Mutations in a minibinder directed at a DUF192 domain

The site on this target, a DUF192 domain-containing protein from Bacteroidota, posed a problem of mixed chemistry. Aromatic rings and prolines offered nonpolar surface, but they lay among charged side chains and loop backbone whose polar groups need partners when water is displaced.

Target: MKQWLPVLVSISLLISSCVKKEEQSGRKSPGPDPSFQFKKEGSLTFYKADGQVVKSIDLEVAATEAEKAQGLMNRSWMEETQGMIFLFDQEQRQSFWMRNTIIPLDIMFISSDLKIVNIARNTQPFSDKPIPSTGPAQYVVEVVAGFSDKYGLSSGDSISFEIL

Starting binder, 85 residues: MQMNKKDLIDQIKKYAEKILNSDDDDDDDDKEILYDFINTLKTLVLIYPNESEKAKELMKFAKVFKELGMIKEYVILVLKVLENL

A model of the two together, with the target as the first chain:
């Protein structure tokens, strides 16, 4: 990597005056791309089957058909303490996929009594292959891949959640 | 993200097109596409059983069609059944 110094210099001095390249001021921004910012809309706590608290996370919520179809598509980053919950009106078998999904995920299928039905672990980014639940689910929770193994979560463990 | 009934059917059709447009069934990519076709069809039948009874019946014959070297004919038959969904 040897060539881009002149380009970087011309970009770095933007907003102060007639600098149109600075222009791209947001592009030299040091933080995450604003289009991928997490928006906390709730919280969720995981429990072992015996009721022991394991971990809490912040939630985005997918409640409408459009939100559920969008999911975490095109998100480039998510914290381990963040996730998305999908809300269904009725408990039924669900199919999910990783279409246009950059972040590797654990996908948890949750019954109406708030128990984990099954976990699809370490899902493949960009895969259009179906990921079905093994039984009826009324909620689905998506977290970063490896979360379930790190915190020892499996079928029969439970959640509680609150929508703000 | 959620994969609804239309998404499942569209994905089956995409795999079917790849199978029907392939030359011979002699490379690893062709075998993987057939596996994905069958798995996606299983998912459709599992999640929408009342709407896919004919597809469920056809799945009983997938192995026989494969053994007879009639994979493309099987795929065409599945597509015809899905047109009625």
């Amino acid at each position: 990597m040897k060539q881009w110094l002149p380009v970087l210099v011309s970009i770095s001095l933007l907003i102060s005056s007639c600098v149109k390249k600075e222009e791209q001021s947001g592009r030299k921004s040091p933080g995450p791309d604003p289009s991928f910012q997490f928006k906390k809309e709730g919280s969720l706590t995981f429990y072992k089957a015996d009721g022991q608290v394991v971990k809490s996370i912040d939630l985005e919520v997918a409640a409408t058909e459009a939100e559920k179809a969008q999911g975490l598509m095109n998100r480039s980053w998510m914290e381990e303490t963040q996730g998305m919950i999908f809300l269904f009106d009725q408990e039924q078998r669900q199919s999910f996929w990783m279409r246009n999904t950059i972040i590797p995920l654990d996908i948890m299928f949750i019954s109406s009594d708030l128990k984990i039905v099954n976990i699809a672990r370490n899902t493949q980014p960009f895969s259009d292959k179906p990921i079905p639940s093994t039984g009826p689910a009324q909620y689905v929770v998506e977290v970063v891949a490896g979360f379930s193994d790190k915190y020892g979560l499996s079928s029969g463990d439970s959640i509680s959640f609150e929508i703000l | 993200m959620q994969m609804n009934k239309k998404d499942l059917i569209d994905q089956i059709k995409k795999y079917a097109e790849k199978i029907l447009n392939s030359d011979d069934d002699d490379d690893d990519d062709d075998k993987e596409i057939l596996y994905d076709f069958i798995n996606t069809l299983k998912t459709l039948v599992l999640i929408y059983p009342n709407e896919s009874e004919k597809a469920k019946e056809l799945m009983k014959f997938a192995k026989v069609f494969k053994e007879l070297g009639m994979i493309k004919e099987y795929v065409i038959l599945v597509l015809k059944v899905l047109e009625n969904l």

The binder's N-terminal loop lay against target Lys68, Phe88 and the stretch from Ser95 to Trp97. Its first helix reached target Trp97 and Arg99, and its second met Arg93 to Ser95, Lys129 and Pro130. A script chose mutations and applied them to the template, the best design at the time. All structures and effects on binding were computed, and none was measured.

Design 1. Q11E scored level with the template and was not kept. Binder Gln11 had hydrogen-bonded to target Arg99, whereas glutamate packed on Trp97 and lay near the like charge of Asp128. The gain and the costs may have cancelled.

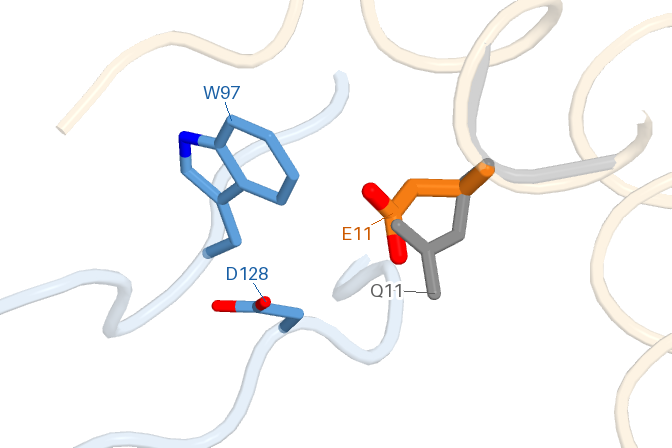
Q11E near target Trp97 and Asp128, with the old binder laid onto the new pose; the old side chain is gray, the new one orange and target residues blue. Dashes in these pictures mark polar contacts in a single prediction; a bond that most other predictions lack is treated as absent in the text.

Design 2. Q2P was predicted to improve binding and became the template. Binder Gln2 had packed on target Lys68, Phe88 and Phe96. Proline retained these contacts and added Phe86, though it lost the backbone hydrogen bond with Lys68. Its nonpolar ring probably suited the aromatic cluster and may have stiffened the loop. Elsewhere, binder Met1 left target Ala69, and Gln11 traded its bond to Arg99 for one to the Asp128 backbone.

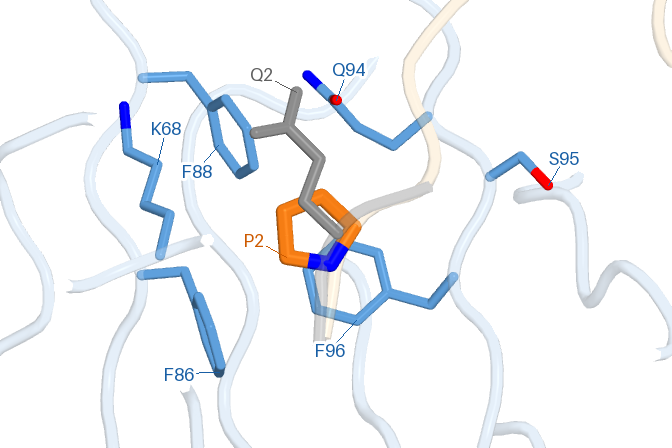
Q2P beside target Lys68, Phe86, Phe88 and Phe96.

Design 3. K18E+D36E+I47P scored far below the template, and the pose shifted. Binder position 18 had no steady contact either way, and Glu36 preserved the salt bridge to target Lys129. Pro47 replaced isoleucine's packing on target Arg93, Gln94 and Ser95 with a backbone hydrogen bond to Arg93, while binder Lys42 came near that arginine's like charge. Proline may have distorted the helix, but its effect was not isolated.

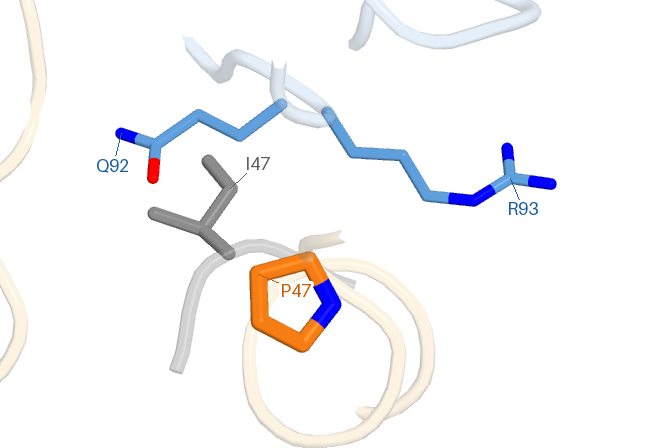
I47P near target Gln92 and Arg93, with the old binder laid onto the new pose.

Design 4. L8Y+I33V+I47V was a much poorer predicted binder. Binder Tyr8 kept leucine's packing on target Pro130 and added packing and a hydrogen bond at Ser95. Position 33 remained off the interface, and Val47 only grazed the loop that isoleucine had packed against. Binder Met1 also lost packing on target Arg99, as did Asp36 on Lys129. These mixed changes did not identify a cause.

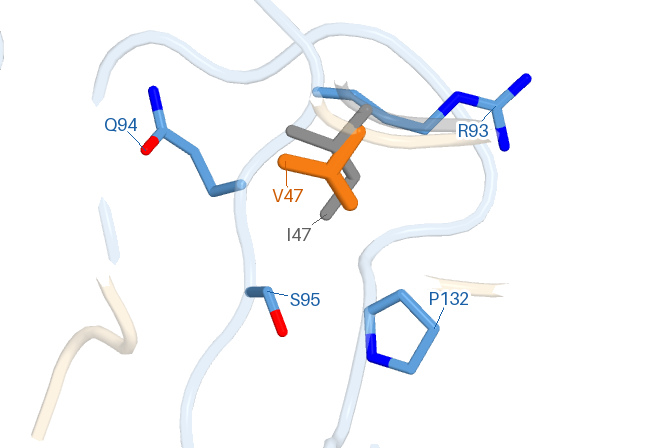
I47V near target Arg93, Gln94, Ser95 and Pro132.

Design 5. D7N+D36F+L46Y was predicted to be severely damaging. In the template, binder Asp7 had packed on target Trp97, Leu46 on Arg93, and Asp36 had formed a salt bridge with Lys129. The variant could not be placed reliably. Phenylalanine cannot sustain a salt bridge, which may have contributed.

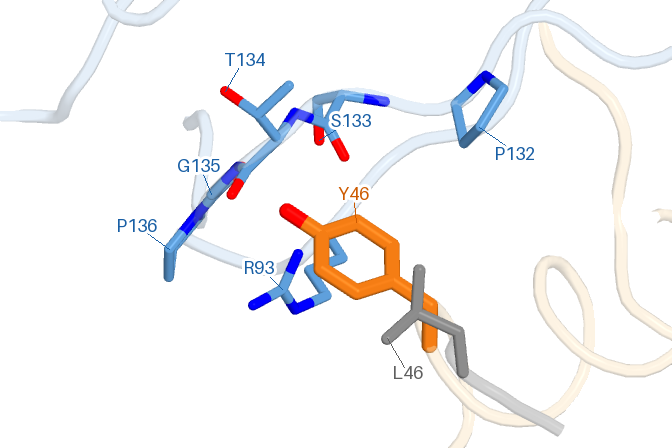
L46Y near target Arg93 and Pro132 to Pro136, with the variant laid onto the earlier design's pose.

Design 6. M3F+D29L+I33M was far less likely to bind, by the model, and gave no dependable pose. Binder Met3 had packed among target Ser95, Phe96, Trp97 and Pro130, with a backbone hydrogen bond to Ser95. Binder Asp29 had only brushed target Lys2, and Ile33 had no steady contact. A rigid ring at position 3 was therefore a plausible, though unproven, cause.

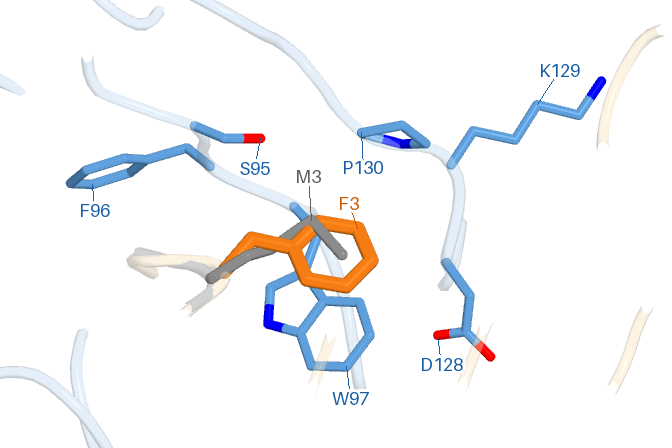
M3F among target Ser95, Phe96, Trp97 and Pro130.

Design 7. M3K was predicted to impair binding greatly. The packing of binder Met3 on target Phe96, Trp97 and Pro130 gave way to a complex with no trustworthy pose. This single mutation isolated the position. Lysine resembles methionine in length and flexibility, so placing its charge in a largely nonpolar pocket was the likely cost.

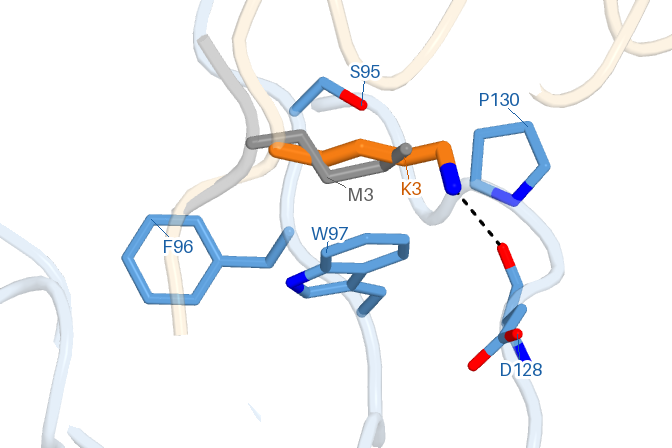
M3K among target Ser95, Phe96, Trp97 and Pro130.

Design 8. P2I+D7S+L46F was predicted to be tolerated, without displacing the template. Binder Ile2 lost proline's contact with target Phe86 but made backbone hydrogen bonds to Lys68 and Trp97. Ser7 packed on target Trp97 as aspartate had, and Phe46 kept leucine's packing on Arg93 while adding a backbone hydrogen bond to it. Individual gains and losses may have offset one another.

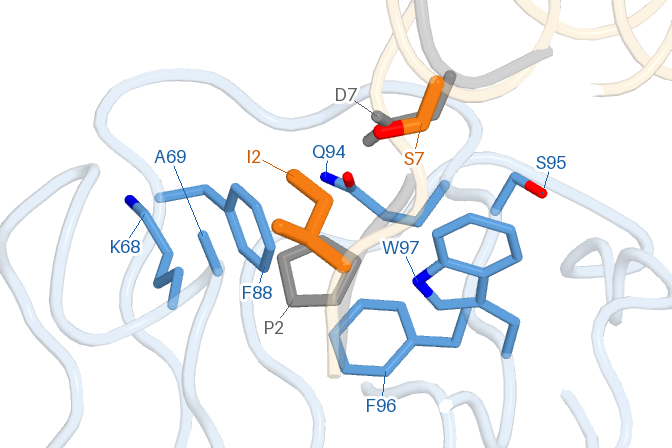
P2I and D7S near target Lys68, Phe88, Phe96 and Trp97.

Design 9. M1G+L8H scored above the template and replaced it. Binder Gly1 gave up methionine's packing on target Met73, Phe86, Trp97 and Arg99 but kept the backbone hydrogen bonds to Trp97 and Glu142, suggesting that the main chain mattered most here. His8 exchanged leucine's packing on target Pro130 for a hydrogen bond to Ser95. Binder Pro2 also gained a backbone bond to target Trp97, and Thr43 reached Pro132. Neither mutation could be credited alone.

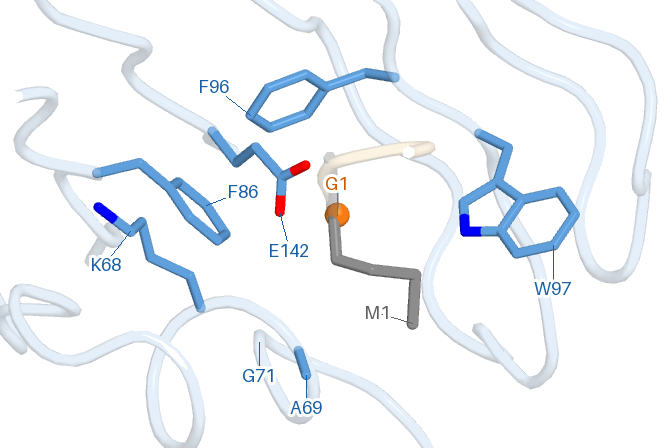
M1G near target Lys68, Phe86, Trp97 and Glu142.

Design 10. H8S+Y15F+L46F scored far below the new template. Binder Ser8 lost histidine's hydrogen bond to target Ser95, perhaps for lack of reach, and Phe15 lost tyrosine's marginal contact with Lys129. Phe46 added packing on target Thr134 and a backbone bond to Arg93, while Gln11 left Trp97. Since L46F had appeared in a tolerated combination, suspicion fell more on the first helix.

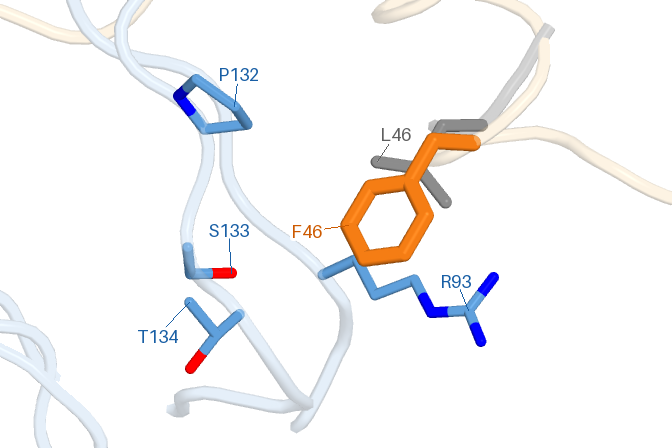
L46F near target Arg93, Pro132, Ser133 and Thr134.

Design 11. Y15D left predicted binding essentially unchanged and was not carried forward. Binder Tyr15 had only grazed target Lys129, and aspartate made no steady contact. Binder Gln11 again lost its packing on target Trp97, so neither contact appeared essential.

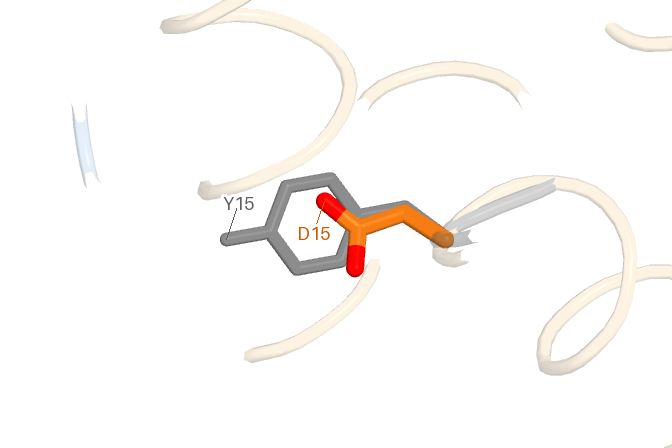
Y15D, with the old binder laid onto the new pose and no target residue close enough to be drawn.

Design 12. P2V+D7E+H8N was a far poorer predicted binder. Binder Val2 lost proline's packing on target Phe86 while gaining a backbone bond with Lys68, and Glu7 still packed on Trp97. Asn8 lacked histidine's bond to target Ser95, and Gly1 lost its bond to Glu142. The missing polar anchors may have mattered, since isoleucine had made the same contacts as Val2 in a tolerated design.

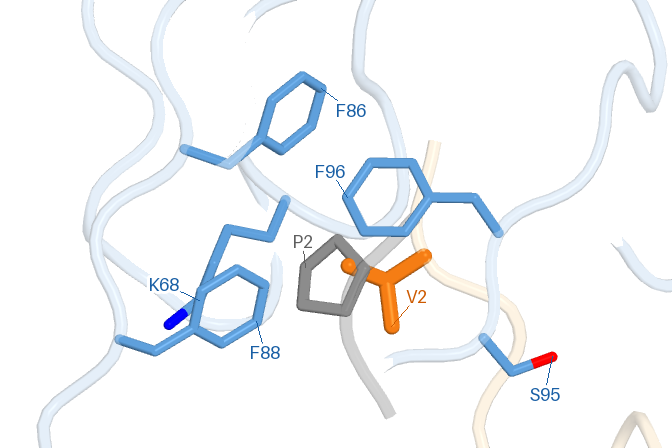
P2V beside target Lys68, Phe86, Phe88 and Phe96.

Design 13. D7E+I47E was predicted to be strongly damaging. Binder Glu7 stayed on target Trp97, and Glu47 extended isoleucine's packing on Arg93 and Ser95 to Gln94, adding hydrogen bonds to Ser95. At the N-terminus, however, Gly1 lost its bond to target Glu142 and Pro2 its bond to Trp97. Those losses, or the cost of removing water from a carboxylate, may have outweighed the new bonds.

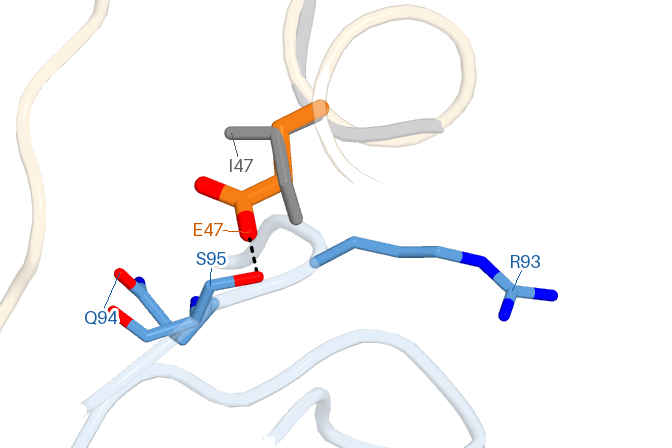
I47E near target Arg93, Gln94 and Ser95, with the old binder laid onto the new pose.

Design 14. E32D+I47A was less likely to bind, by the model. Binder Asp32 lost glutamate's faint contact with target Lys129. Ala47 only brushed target Gln92 and Arg93, whereas isoleucine had packed on Arg93 and Ser95. The pose shifted, binder Leu46 left Arg93, and Pro2 lost its bond to Trp97. Alanine may have been too small to support this end of the helix.

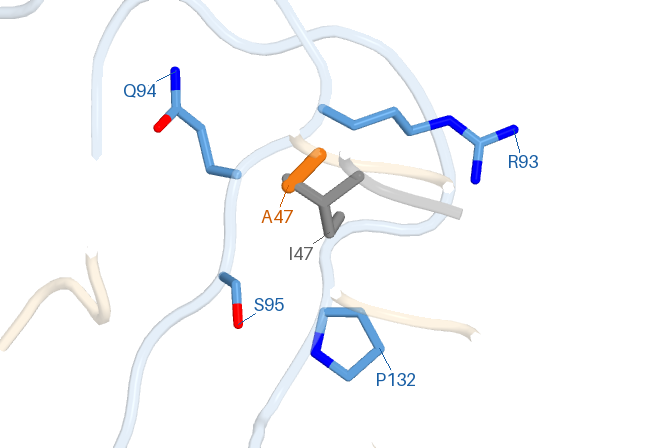
I47A near target Arg93, Gln94, Ser95 and Pro132.

Design 15. M3I+N39I scored far below the template. Binder Ile3 touched the same target residues as methionine and kept the backbone bond with Ser95. Ile39 lost asparagine's slight contact with target Pro130, and Pro2 lost its bond to Trp97. Branching near the backbone may have fitted the pocket poorly, but the contacts did not explain so large a drop.

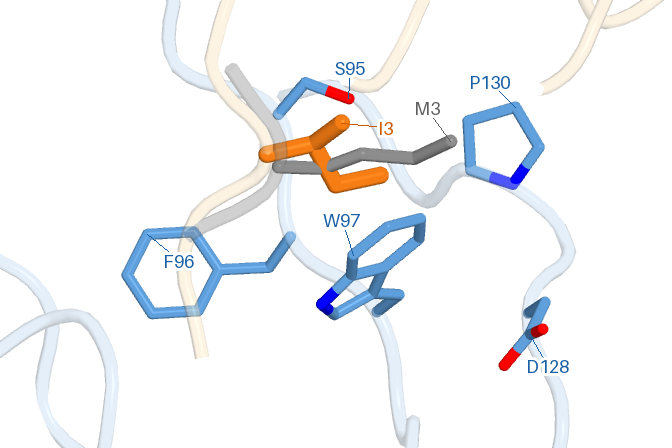
M3I among target Ser95, Phe96, Trp97 and Pro130.

Design 16. G1E+M3F+T43S was predicted to impair binding severely. Binder Gly1 had bonded to target Trp97 and Glu142, Met3 had occupied the pocket beside them, and Thr43 had packed on Pro130 and Pro132. As with the earlier M3F design, no reliable pose emerged. A glutamate near target Glu142 and the loss of threonine's methyl group could have added to the damage.

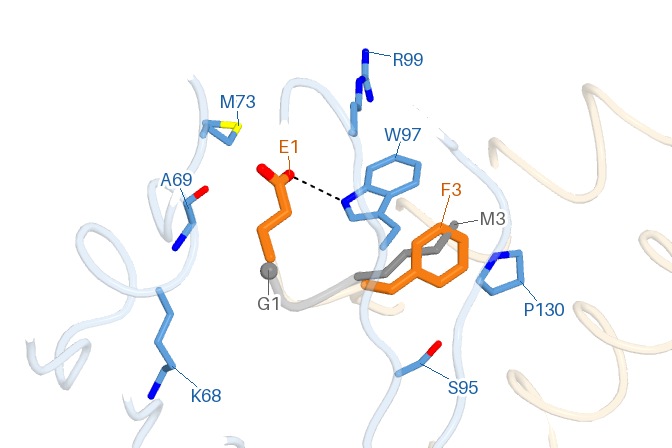
G1E and M3F near target Lys68, Ser95, Trp97 and Pro130.

Design 17. M3A+D7S was a much poorer predicted binder. Binder Ala3 and Ser7 retained their predecessors' target partners, but Pro2 left target Phe88, Gln11 left Trp97, and Asp36 lost its salt bridge with Lys129. D7S had been tolerated in another combination, so the likelier cause was that alanine underfilled the methionine pocket.

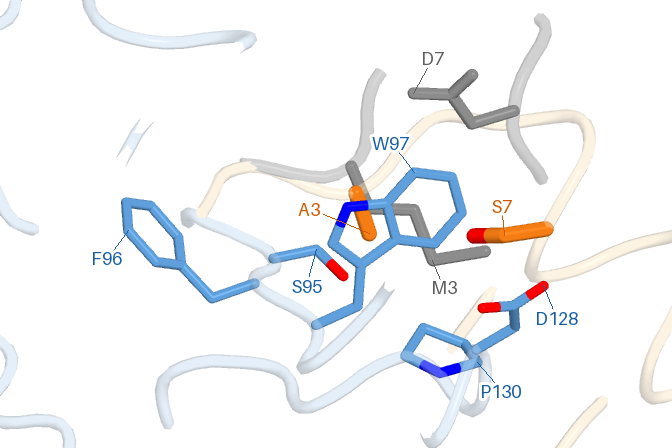
M3A and D7S near target Ser95, Phe96, Trp97 and Pro130.

Design 18. A16G+L46W+I47V was predicted to be advantageous and became the template. Binder position 16 remained off the interface. Trp46 kept leucine's packing on target Arg93, added a backbone bond to it, reached Thr134 and hydrogen-bonded to the Ser133 backbone. Val47 packed on Arg93 but lost isoleucine's contact with Ser95. The indole, a broad ring with a hydrogen-bond donor, plausibly suited these loops, although its contribution was not isolated.

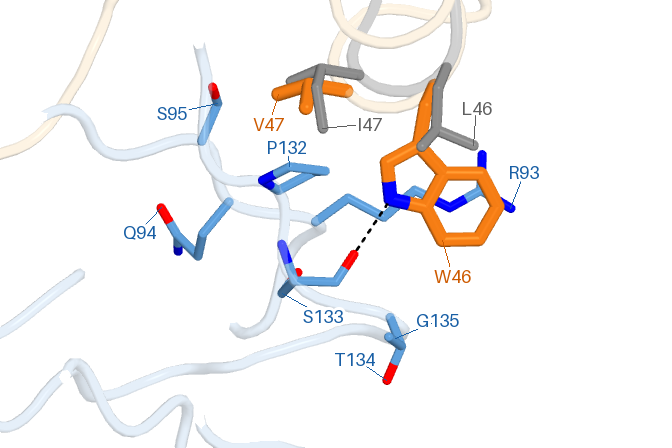
L46W and I47V near target Arg93, Ser95, Ser133 and Thr134.

Design 18 was the best overall. It carried M1G+Q2P+L8H+A16G+L46W+I47V, had a confidently modelled interface, and was a far better predicted binder than the starting design.

Final binder: GPMNKKDHIDQIKKYGEKILNSDDDDDDDDKEILYDFINTLKTLVWVYPNESEKAKELMKFAKVFKELGMIKEYVILVLKVLENL

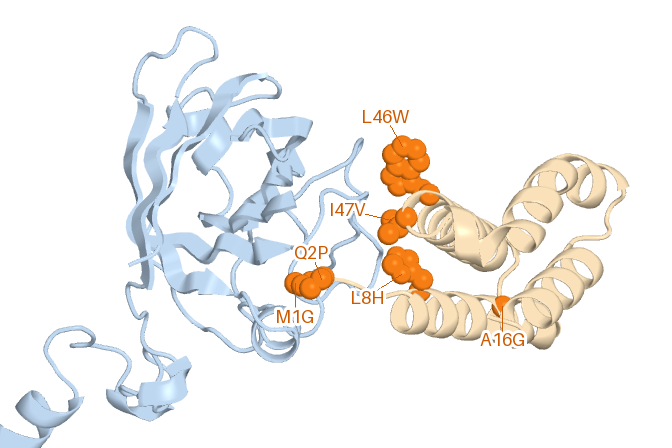
The final complex, with the target pale blue, the binder pale orange and side chains that differ from the start as orange spheres.

The predictions favored an N-terminal loop held by its backbone to target Ser95, Trp97 and Glu142. Glycine sufficed at binder position 1, and proline at position 2 suited the target's phenylalanines. Position 3 called for methionine's flexible, uncharged side chain against target Phe96, Trp97 and Pro130. Every design that replaced it scored far lower, though only lysine was tested alone.

Along the helices, the favored binder had Asp7 on target Trp97, His8 bonded to Ser95, Asp36 paired with Lys129, and Thr40 and Thr43 against the proline-rich loop. Beside target Arg93, it had a large aromatic donor at position 46 and a branched nonpolar residue at 47. These preferences rested on combined mutations or on contacts alone, while binder positions 11 and 15 each tolerated an acidic residue. The predictions argued most clearly against a charge at position 3 and, more tentatively, against glutamate at 7, short polar residues at 8, loss of the acid at 36, and proline, glutamate or alanine at 47.